A nanobody on a helical face of a phage tail assembly chaperone

The surface covered here is mostly helical and of mixed character. Greasy side chains (isoleucine, valine, phenylalanine) lie beside basic ones (histidine, lysine, arginine), and a loop borders the patch. It belongs to a tail assembly chaperone from the Telluria group, a kind of protein that helps phage tails to assemble; the sequence used may be one domain of it. The binder is a nanobody of 114 residues, numbered here sequentially along the chain. The structures and every statement about binding come from computation, not from laboratory measurement.

Target sequence: MIKITPNPTYSTPVTVELPGDNGRVEKVVFTAVFRRLTISEIEDIHKRLAGPTVDADGTADTTVATLNDDELVRDVMVGWKDVQGDDGQQLEFNDANLTALLQIFPVRPTLVRKFFETISNARAKN
Starting binder sequence: QVQLVESGGGLVQAGGSLRLSCAASGSDFGFYYMGWYRQAPGKQRELVAAILLDWPILYADSVKGRFTLSRDNAKNTVYLQMNSLKPEDTAVYYCNVKDGDSYWGQGTQVTVSS

Predicted starting complex, target first:
């Protein structure tokens, strides 16, 4: 059974591979909560990632806003779980704390790749 | 460790055809975005064609019907078939791929003589 109005969000685990001591990799996991996008929203993301186009008369189309990976994450991510603050407690999801999380390399590229995995046919990857 | 190998540029007369290829390697997750851009001297870089996942290919209006983007997922290679070339298509063409980071090729010159 499919609902015409599905759940507006979904959660997925995100594994981040941090550099560790002695050249080792430290794997850490948190849960990201993403907005469930419509086809139209995904098409808009595509145009914005591609950037402005030029009209047939050679005029740049400035009505298409650009999109970098930071803006993409802020647009699609609406929550998290298992992100710990300095006090050992769960860190609140807000813009300032998201900015801090995204400064930890390679959190942002990991999030972007995971997001696109959730909206693609990931099982067709062999 | 991502590597891009672009090929297929050159000099061609108006009305002719060229096929560009961009082979990408070194990504653990694969590339969710692959596309071609071009830049003529004194102009800003502009989109030519791009593919995001399995969604419909996005083309610049100036190339629709003449250029065709295709992808070989087994080889992580994207092709740009350029037909009915015009002098206005003269530019350096750049491959761009994304896997969470964005990577650009070195560029390949396409020159269309009248």
């Amino acid at each position: 059974m499919i609902k015409i109005t599905p759940n507006p969000t979904y959660s997925t685990p995100v594994t981040v591979e941090l550099p560790g001591d002695n050249g080792r990799v430290e794997k850490v996991v948190f849960t990201a909560v993403f907005r469930r996008l419509t086809i139209s929203e995904i098409e808009d993301i595509h145009k914005r990632l591609a950037g402005p186009t030029v009209d047939a008369d050679g005029t740049a189309d400035t009505t298409v806003a650009t999109l970098n990976d930071d803006e993409l994450v802020r647009d699609v991510m609406v929550g998290w779980k298992d992100v710990q603050g300095d006090d050992g407690q769960q860190l609140e999801f807000n813009d300032a704390n998201l900015t801090a999380l995204l400064q930890i390399f390679p959190v942002r590229p990991t999030l972007v790749r995971k997001f696109f995995e959730t909206i693609s046919n990931a099982r067709a990857k062999n | 460790q991502v590597q891009l190998v672009e090929s297929g540029g050159g000099l061609v007369q108006a009305g002719g055809s060229l096929r560009l290829s961009c082979a990408a390697s070194g990504s653990d997750f694969g590339f969710y975005y692959m596309g071609w851009y071009r830049q003529a001297p004194g102009k800003q870089r502009e989109l030519v064609a791009a593919i995001l996942l399995d969604w419909p290919i996005l083309y610049a209006d100036s190339v629709k019907g003449r250029f065709t983007l295709s992808r070989d997922n087994a080889k992580n290679t994207v092709y740009l078939q350029m037909n009915s070339l015009k002098p206005e298509d003269t530019a350096v063409y750049y491959c761009n791929v994304k896997d969470g980071d964005s990577y650009w090729g070195q560029g390949t010159q396409v020159t269309v003589s009248s």

In the starting model, three stretches of the nanobody met the target. From CDR1, F29 lay against target R113, Y32 against V112 and F116, and Y33 against A50. From CDR2, L52 and L53 covered F116, with L52 also reaching H46 and L53 reaching S120, while W55 sat on I42 and L58 on H46 and K47. The framework added Y37, whose side chain hydrogen-bonded to the backbone of target A50, together with E46 and L47 near V54, T53 and A50. CDR3 did little beyond grazing the surface.

The first round changed one CDR3 residue, D99N. The D99N variant was predicted to bind the target better, and it became the working design. D99 had only brushed target R113, whereas the backbone of N99 formed a hydrogen bond to it. Binder D54 also came to rest on target N121. The mutation gave up a negative charge near an arginine, so charge attraction cannot be the reason; the new backbone bond is a likelier one.

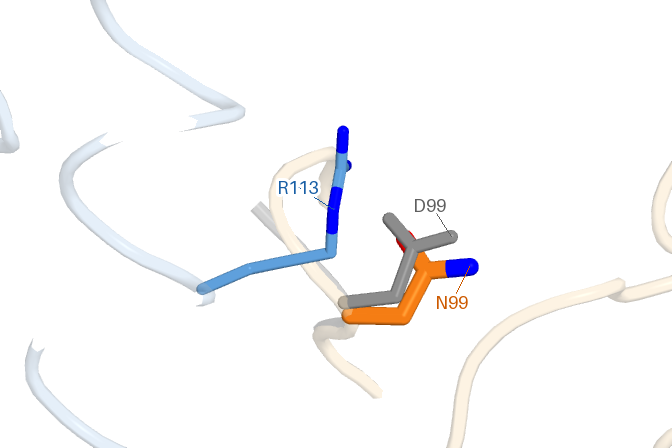
D99N beside target R113, with the old side chain in gray, the new one in orange and the target residue in blue. Here and below, any dashes link polar atoms that lie close in one sampled model; the text follows the consensus of the predictions, so the two can differ.

The next round combined I51Y + D54E + G100Y, two mutations in CDR2 and one in CDR3. If tested, this triple variant would be expected to come out behind the working design, which stayed as it was. Y51 still only skimmed H46, and E54 moved from N121 to A122. Y100 made new contacts with F105, P106 and P109, and the side chain of E46 gained a hydrogen bond to the backbone of V54. Against that, Y33 lost H46 and A50, and L53 lost I119. A bulky ring in place of glycine may have disturbed its neighbors, but the three mutations were never separated.

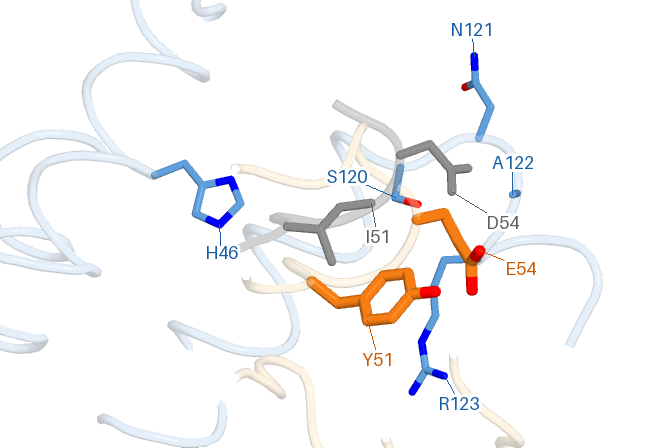
I51Y and D54E in CDR2, near target H46, S120, N121, A122 and R123.

F29Y followed, a change in CDR1 that adds a hydroxyl to an aromatic ring. For this variant, the modelled interface bound no differently, and the mutation was not carried forward. Both F29 and Y29 lay against target R113. The ring was probably what mattered in that contact, with the hydroxyl adding little.

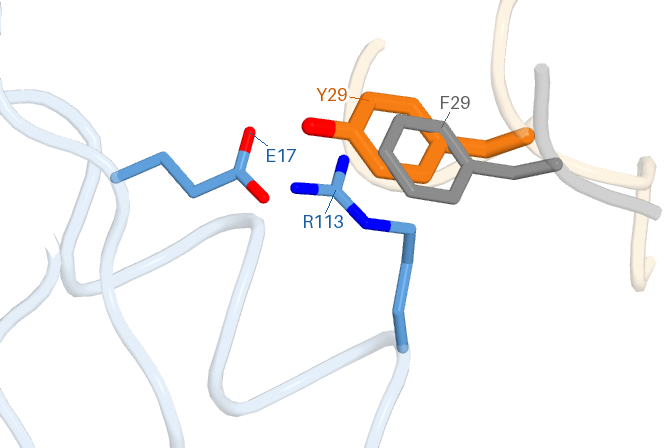
F29Y in CDR1, near target E17 and R113.

Then came Y32L, also in CDR1. Relative to the working design, the predicted affinity of this variant was greatly lowered, so Y32 was kept. Y32 had covered target V112 and F116; with L32 the model could not place the binder on the target with any confidence. Leucine is greasy enough for such neighbors, but it is smaller and has no aromatic ring, which may be what was missed.

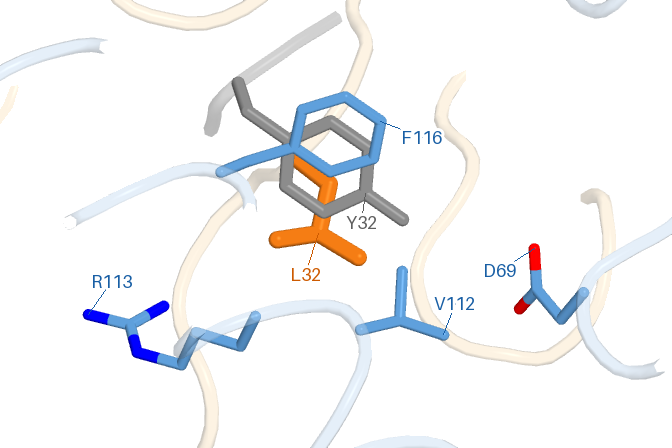
Y32L in CDR1, near target D69, V112, R113 and F116.

The following round joined Y32R + D54F + L58N. This variant was predicted to bind the target far worse, and the working design did not change. Before it, Y32 sat on V112 and F116, D54 on N121, and L58 on H46 and K47. Afterwards no reliable placement was found, so there are no new contacts to read. The swap at 32 put a positive charge where an aromatic ring had met greasy residues, a plausible source of trouble, but this set alone cannot assign the blame.

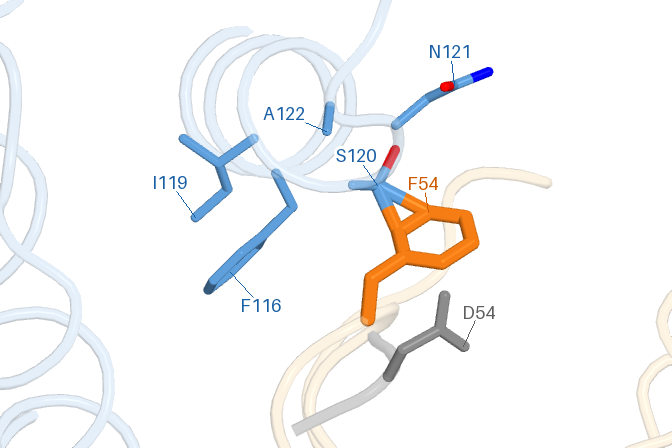
D54F in CDR2, near target F116, I119, S120, N121 and A122.

P56L altered the far end of CDR2. If tested, it should come out level with the working design, according to the prediction, and it was not adopted. P56 had merely grazed H46. L56 settled against I42, E43 and H46, and its backbone hydrogen-bonded to H46. Meanwhile L53 lost S120, D54 lost N121 and L58 lost H46. The gains at one residue were probably offset by the losses at its neighbors.

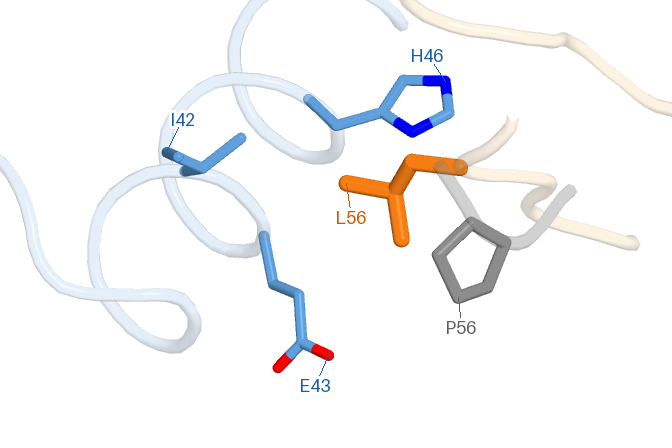
P56L in CDR2, near target I42, E43 and H46.

D101I changed a CDR3 residue with no lasting contact to the target. For this variant, the modelled interface bound worse, and D101 stayed. I101 made no lasting contact either. Elsewhere, binder D28 formed a salt bridge with target R113, while F29 lost its place on that same arginine and D54 left N121. The effect seems to have been indirect, and the contacts do not show how it arose.

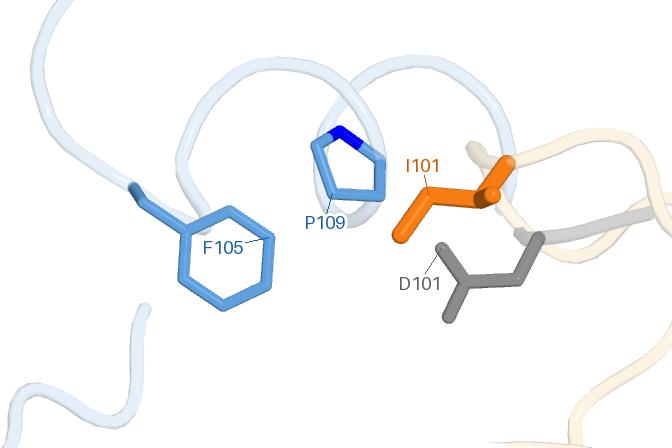
D101I in CDR3, near target F105 and P109.

The next variant carried Y32M + L52I + N99H. Its predicted affinity for the target was much lower than that of the working design, which was retained. L52 had been well engaged, lying on H46, L49 and F116 with its backbone hydrogen-bonded to H46, and the backbone of N99 held R113. None of this could be traced in the variant, because the model gave no trustworthy placement. Methionine is greasy and flexible but not aromatic, so the loss of the ring at 32 may have contributed; the other two changes remain possible causes.

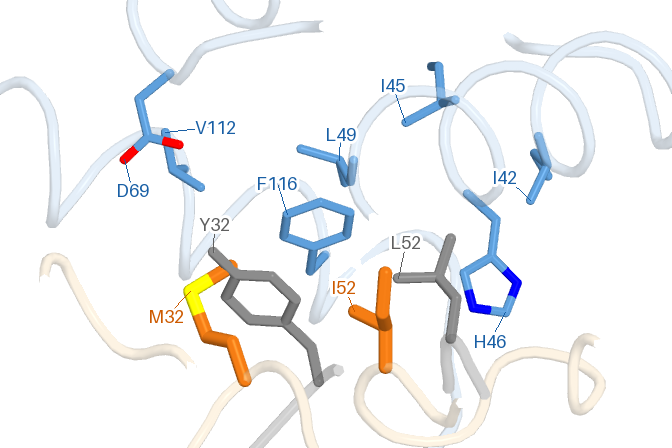
Y32M and L52I, near target I42, I45, H46, L49, D69, V112 and F116.

Y32W + I51V + L58D came next, this time keeping an aromatic ring at 32. The triple variant was predicted to bind the target far worse, and it was set aside. Once more the binder could not be placed with confidence. Tryptophan is larger than tyrosine and may not have fitted the same space, but L58D also replaced a greasy side chain with a charged one, and the round does not tell these effects apart.

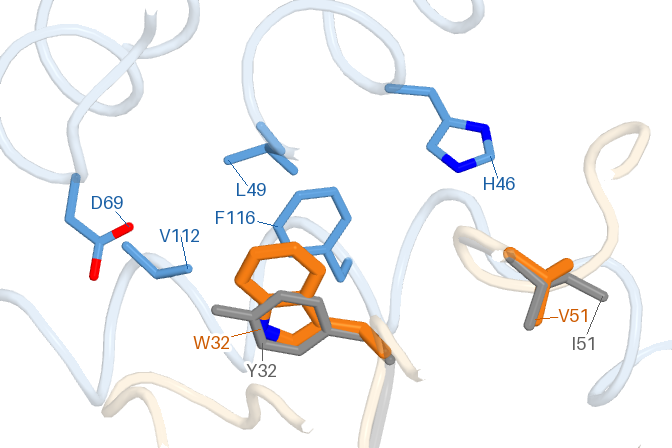
Y32W and I51V laid onto the earlier design's pose, near target H46, L49, D69, V112 and F116.

Y32R was then tried alone. If tested, it should come out far behind the working design, by the model's estimate, and Y32 remained. The modelled placement again became unreliable. With no other mutation present, the result can be tied to this position: a charged, non-aromatic side chain probably suits V112 and F116 poorly.

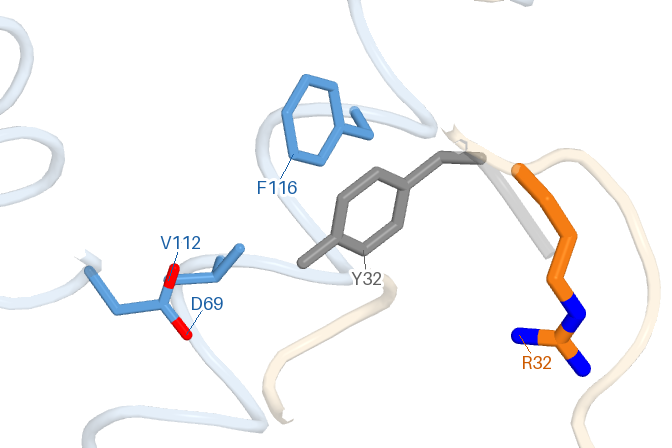
Y32R in CDR1, near target D69, V112 and F116.

Y33T tested the neighboring tyrosine. For this variant, the modelled interface bound far worse, and Y33 was kept. In the working design Y33 lay on H46, L49 and A50. T33 had no lasting contact with the target, the binder shifted, and L47 lost T53. Threonine is probably too small to fill the place of the tyrosine.

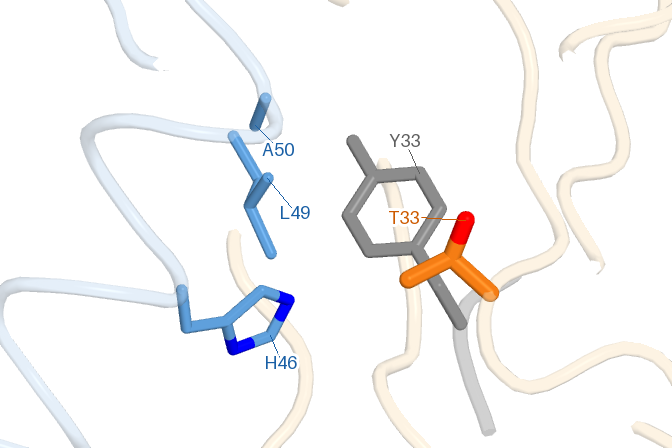
Y33T in CDR1, near target H46, L49 and A50.

The next round brought together F29Y + W55M + L58R. Relative to the working design, the predicted affinity of this variant was raised, and all three mutations were carried forward. Y29 stayed on R113, as F29 had. M55 kept W55's contacts with I39 and I42 and added E43, while R58 lay on H46 and K47 just as L58 had. D54 lost N121. Since F29Y alone had made no predicted difference, the gain more likely came from W55M, L58R or both. Methionine is slimmer and more flexible than tryptophan, which may have helped it settle among these residues.

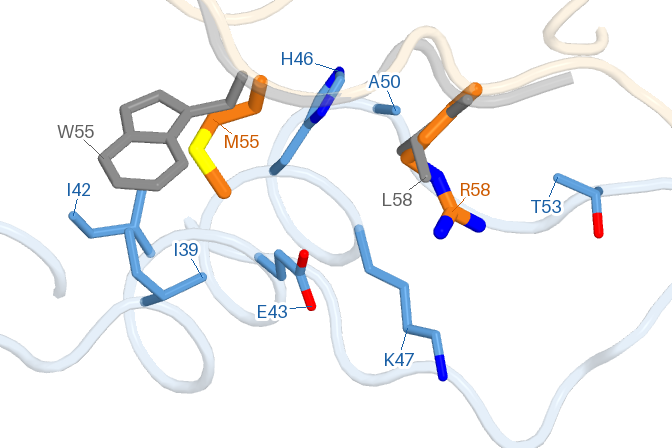
W55M and L58R in CDR2, near target I39, I42, E43, H46, K47, A50 and T53.

Y29F + L53F + R58Q started from that updated design. The variant was predicted to bind the target far worse, and none of its mutations was kept. Many contacts survived: F29 on R113 and now P106, F53 on F116 and S120, and Q58 on H46 and K47. F53 exchanged I119 for E117, however, and the whole binder shifted. The larger ring at 53 might have forced that movement, but the loss of charge at 58 came with it, and the contacts alone do not explain so large a drop.

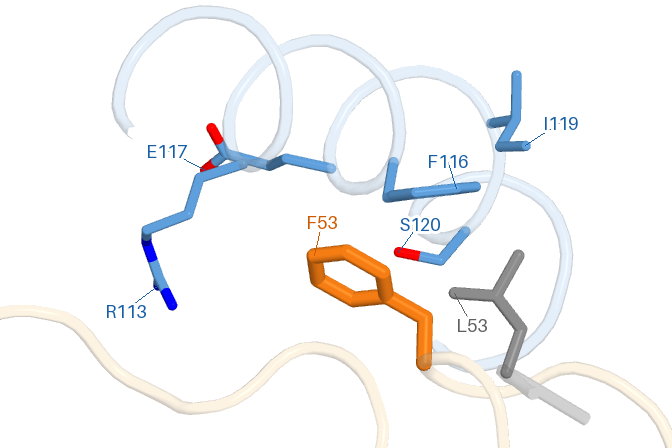
L53F in CDR2, near target R113, F116, E117, I119 and S120.

R58H looked at position 58 by itself. If tested, it should come out behind the working design, as predicted, and R58 stayed. H58 only skimmed H46, K47, A50 and T53, where R58 had rested firmly on the first two. Histidine is shorter than arginine, which may account for the looser contact.

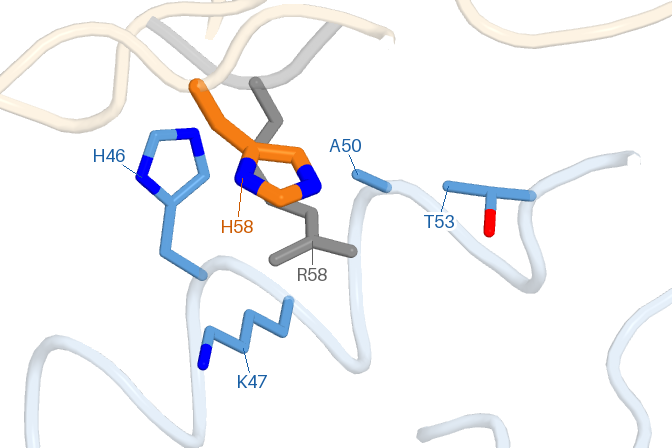
R58H in CDR2, near target H46, K47, A50 and T53.

R58K kept the positive charge at the same position. For this variant, the modelled interface bound worse, and R58 was retained. K58 lay on K47 and A50 but no longer on H46. Charge alone therefore does not explain the preference for arginine; its broader, flat end group may cover this spot better.

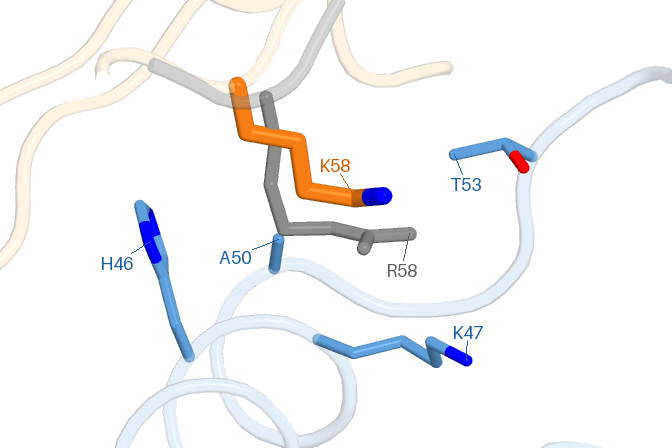
R58K in CDR2, near target H46, K47, A50 and T53.

G30Y placed a large side chain in CDR1 where there had been none. Relative to the working design, the predicted affinity of this variant was raised, and Y30 was carried forward. G30 had just touched A124, while Y30 lay against S120. The added ring probably gave this edge of the binder more surface to share with the target.

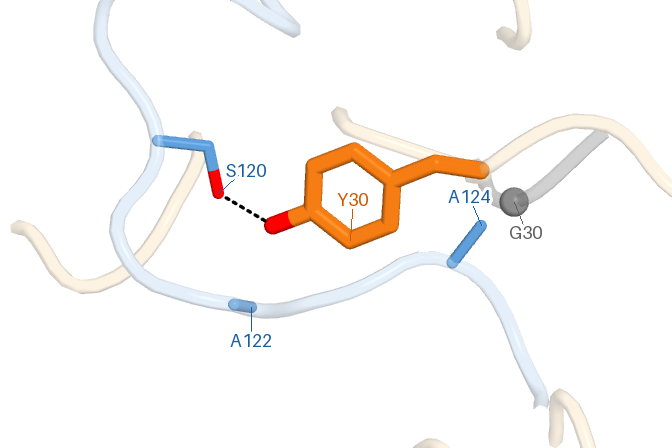
G30Y in CDR1, near target S120, A122 and A124.

Y33L returned to position 33. This variant was predicted to bind the target far worse, and the tyrosine stayed. Y33 had been resting on H46; L33 made only glancing contact with H46 and L49, and Y29 lost R113. Leucine is greasy but smaller and not aromatic, so grease alone seems not to meet the need here.

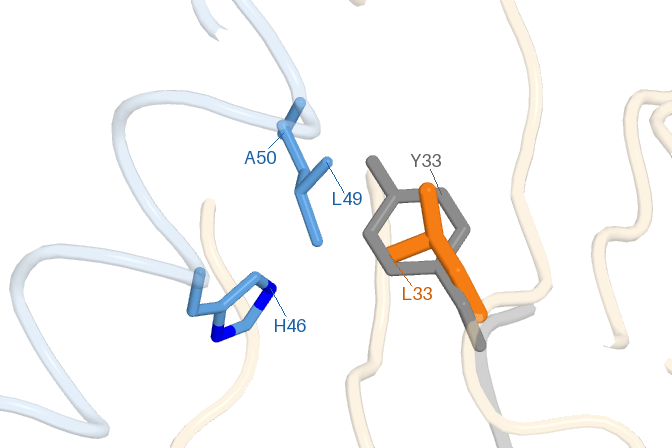
Y33L in CDR1, near target H46, L49 and A50.

Y33D put a negative charge at the same place. If tested, it should come out far behind the working design, the model suggests, and it was rejected. D33 formed a salt bridge with target R113, but in a different pose, without Y33's contact with H46. One favorable charge pair evidently did not make up for the loss of the original arrangement.

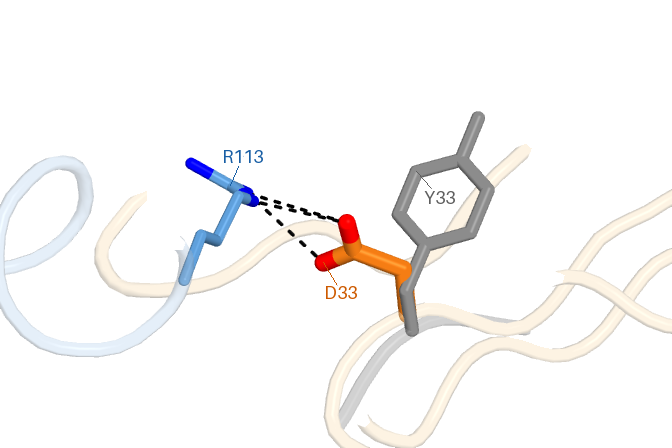
Y33D beside target R113, with the old binder laid onto the new pose.

The best design overall was therefore the one that carried D99N, F29Y, W55M, L58R and G30Y. It was predicted to bind far better than the starting design, with a confidently modelled interface.

Final binder sequence: QVQLVESGGGLVQAGGSLRLSCAASGSDYYFYYMGWYRQAPGKQRELVAAILLDMPIRYADSVKGRFTLSRDNAKNTVYLQMNSLKPEDTAVYYCNVKNGDSYWGQGTQVTVSS

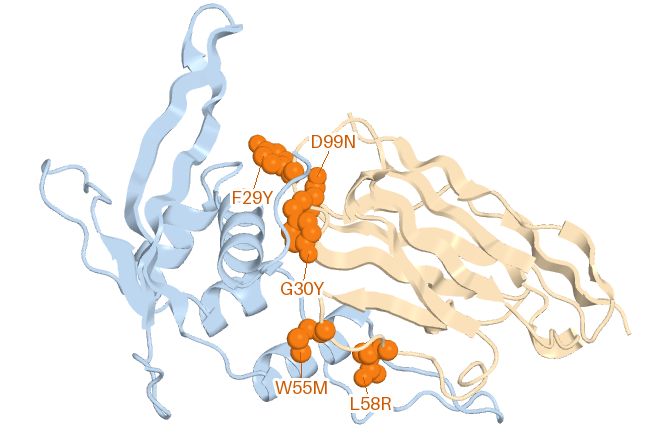
The whole final complex, with the target in pale blue, the binder in pale orange and the side chains that differ from the start as orange spheres.

For this target, the predictions favor a binder built around two CDR1 tyrosines. Y32 covers V112 and F116, and Y33 rests on H46. At 32, leucine and arginine each failed alone, and methionine and tryptophan failed in combinations; at 33, threonine, leucine and aspartate all failed alone. Both positions are best left as tyrosine. Beside them, an aromatic residue at 29 suits R113, with phenylalanine and tyrosine about equal when compared directly, and tyrosine at 30 is favored over glycine for its reach to S120.

In CDR2, the predictions favor arginine at 58, over H46 and K47. Histidine and lysine were each worse there, and glutamine came only in a losing combination. A flexible, greasy side chain such as methionine looks suitable at 55, against I39, I42 and E43, although its share of the gain was never isolated. Leucines at 52 and 53 cover H46, F116, I119 and S120; their replacements were tried only in company and did badly, so caution is sensible. In CDR3, asparagine is preferred to aspartate at 99, where the backbone holds R113, and D101 is better kept despite touching nothing. Y37, E46 and L47 also line the interface but were never varied.

What to avoid, on these predictions, is shrinking or charging the central tyrosines, or trusting a single new contact, even a salt bridge, when it comes with a changed pose.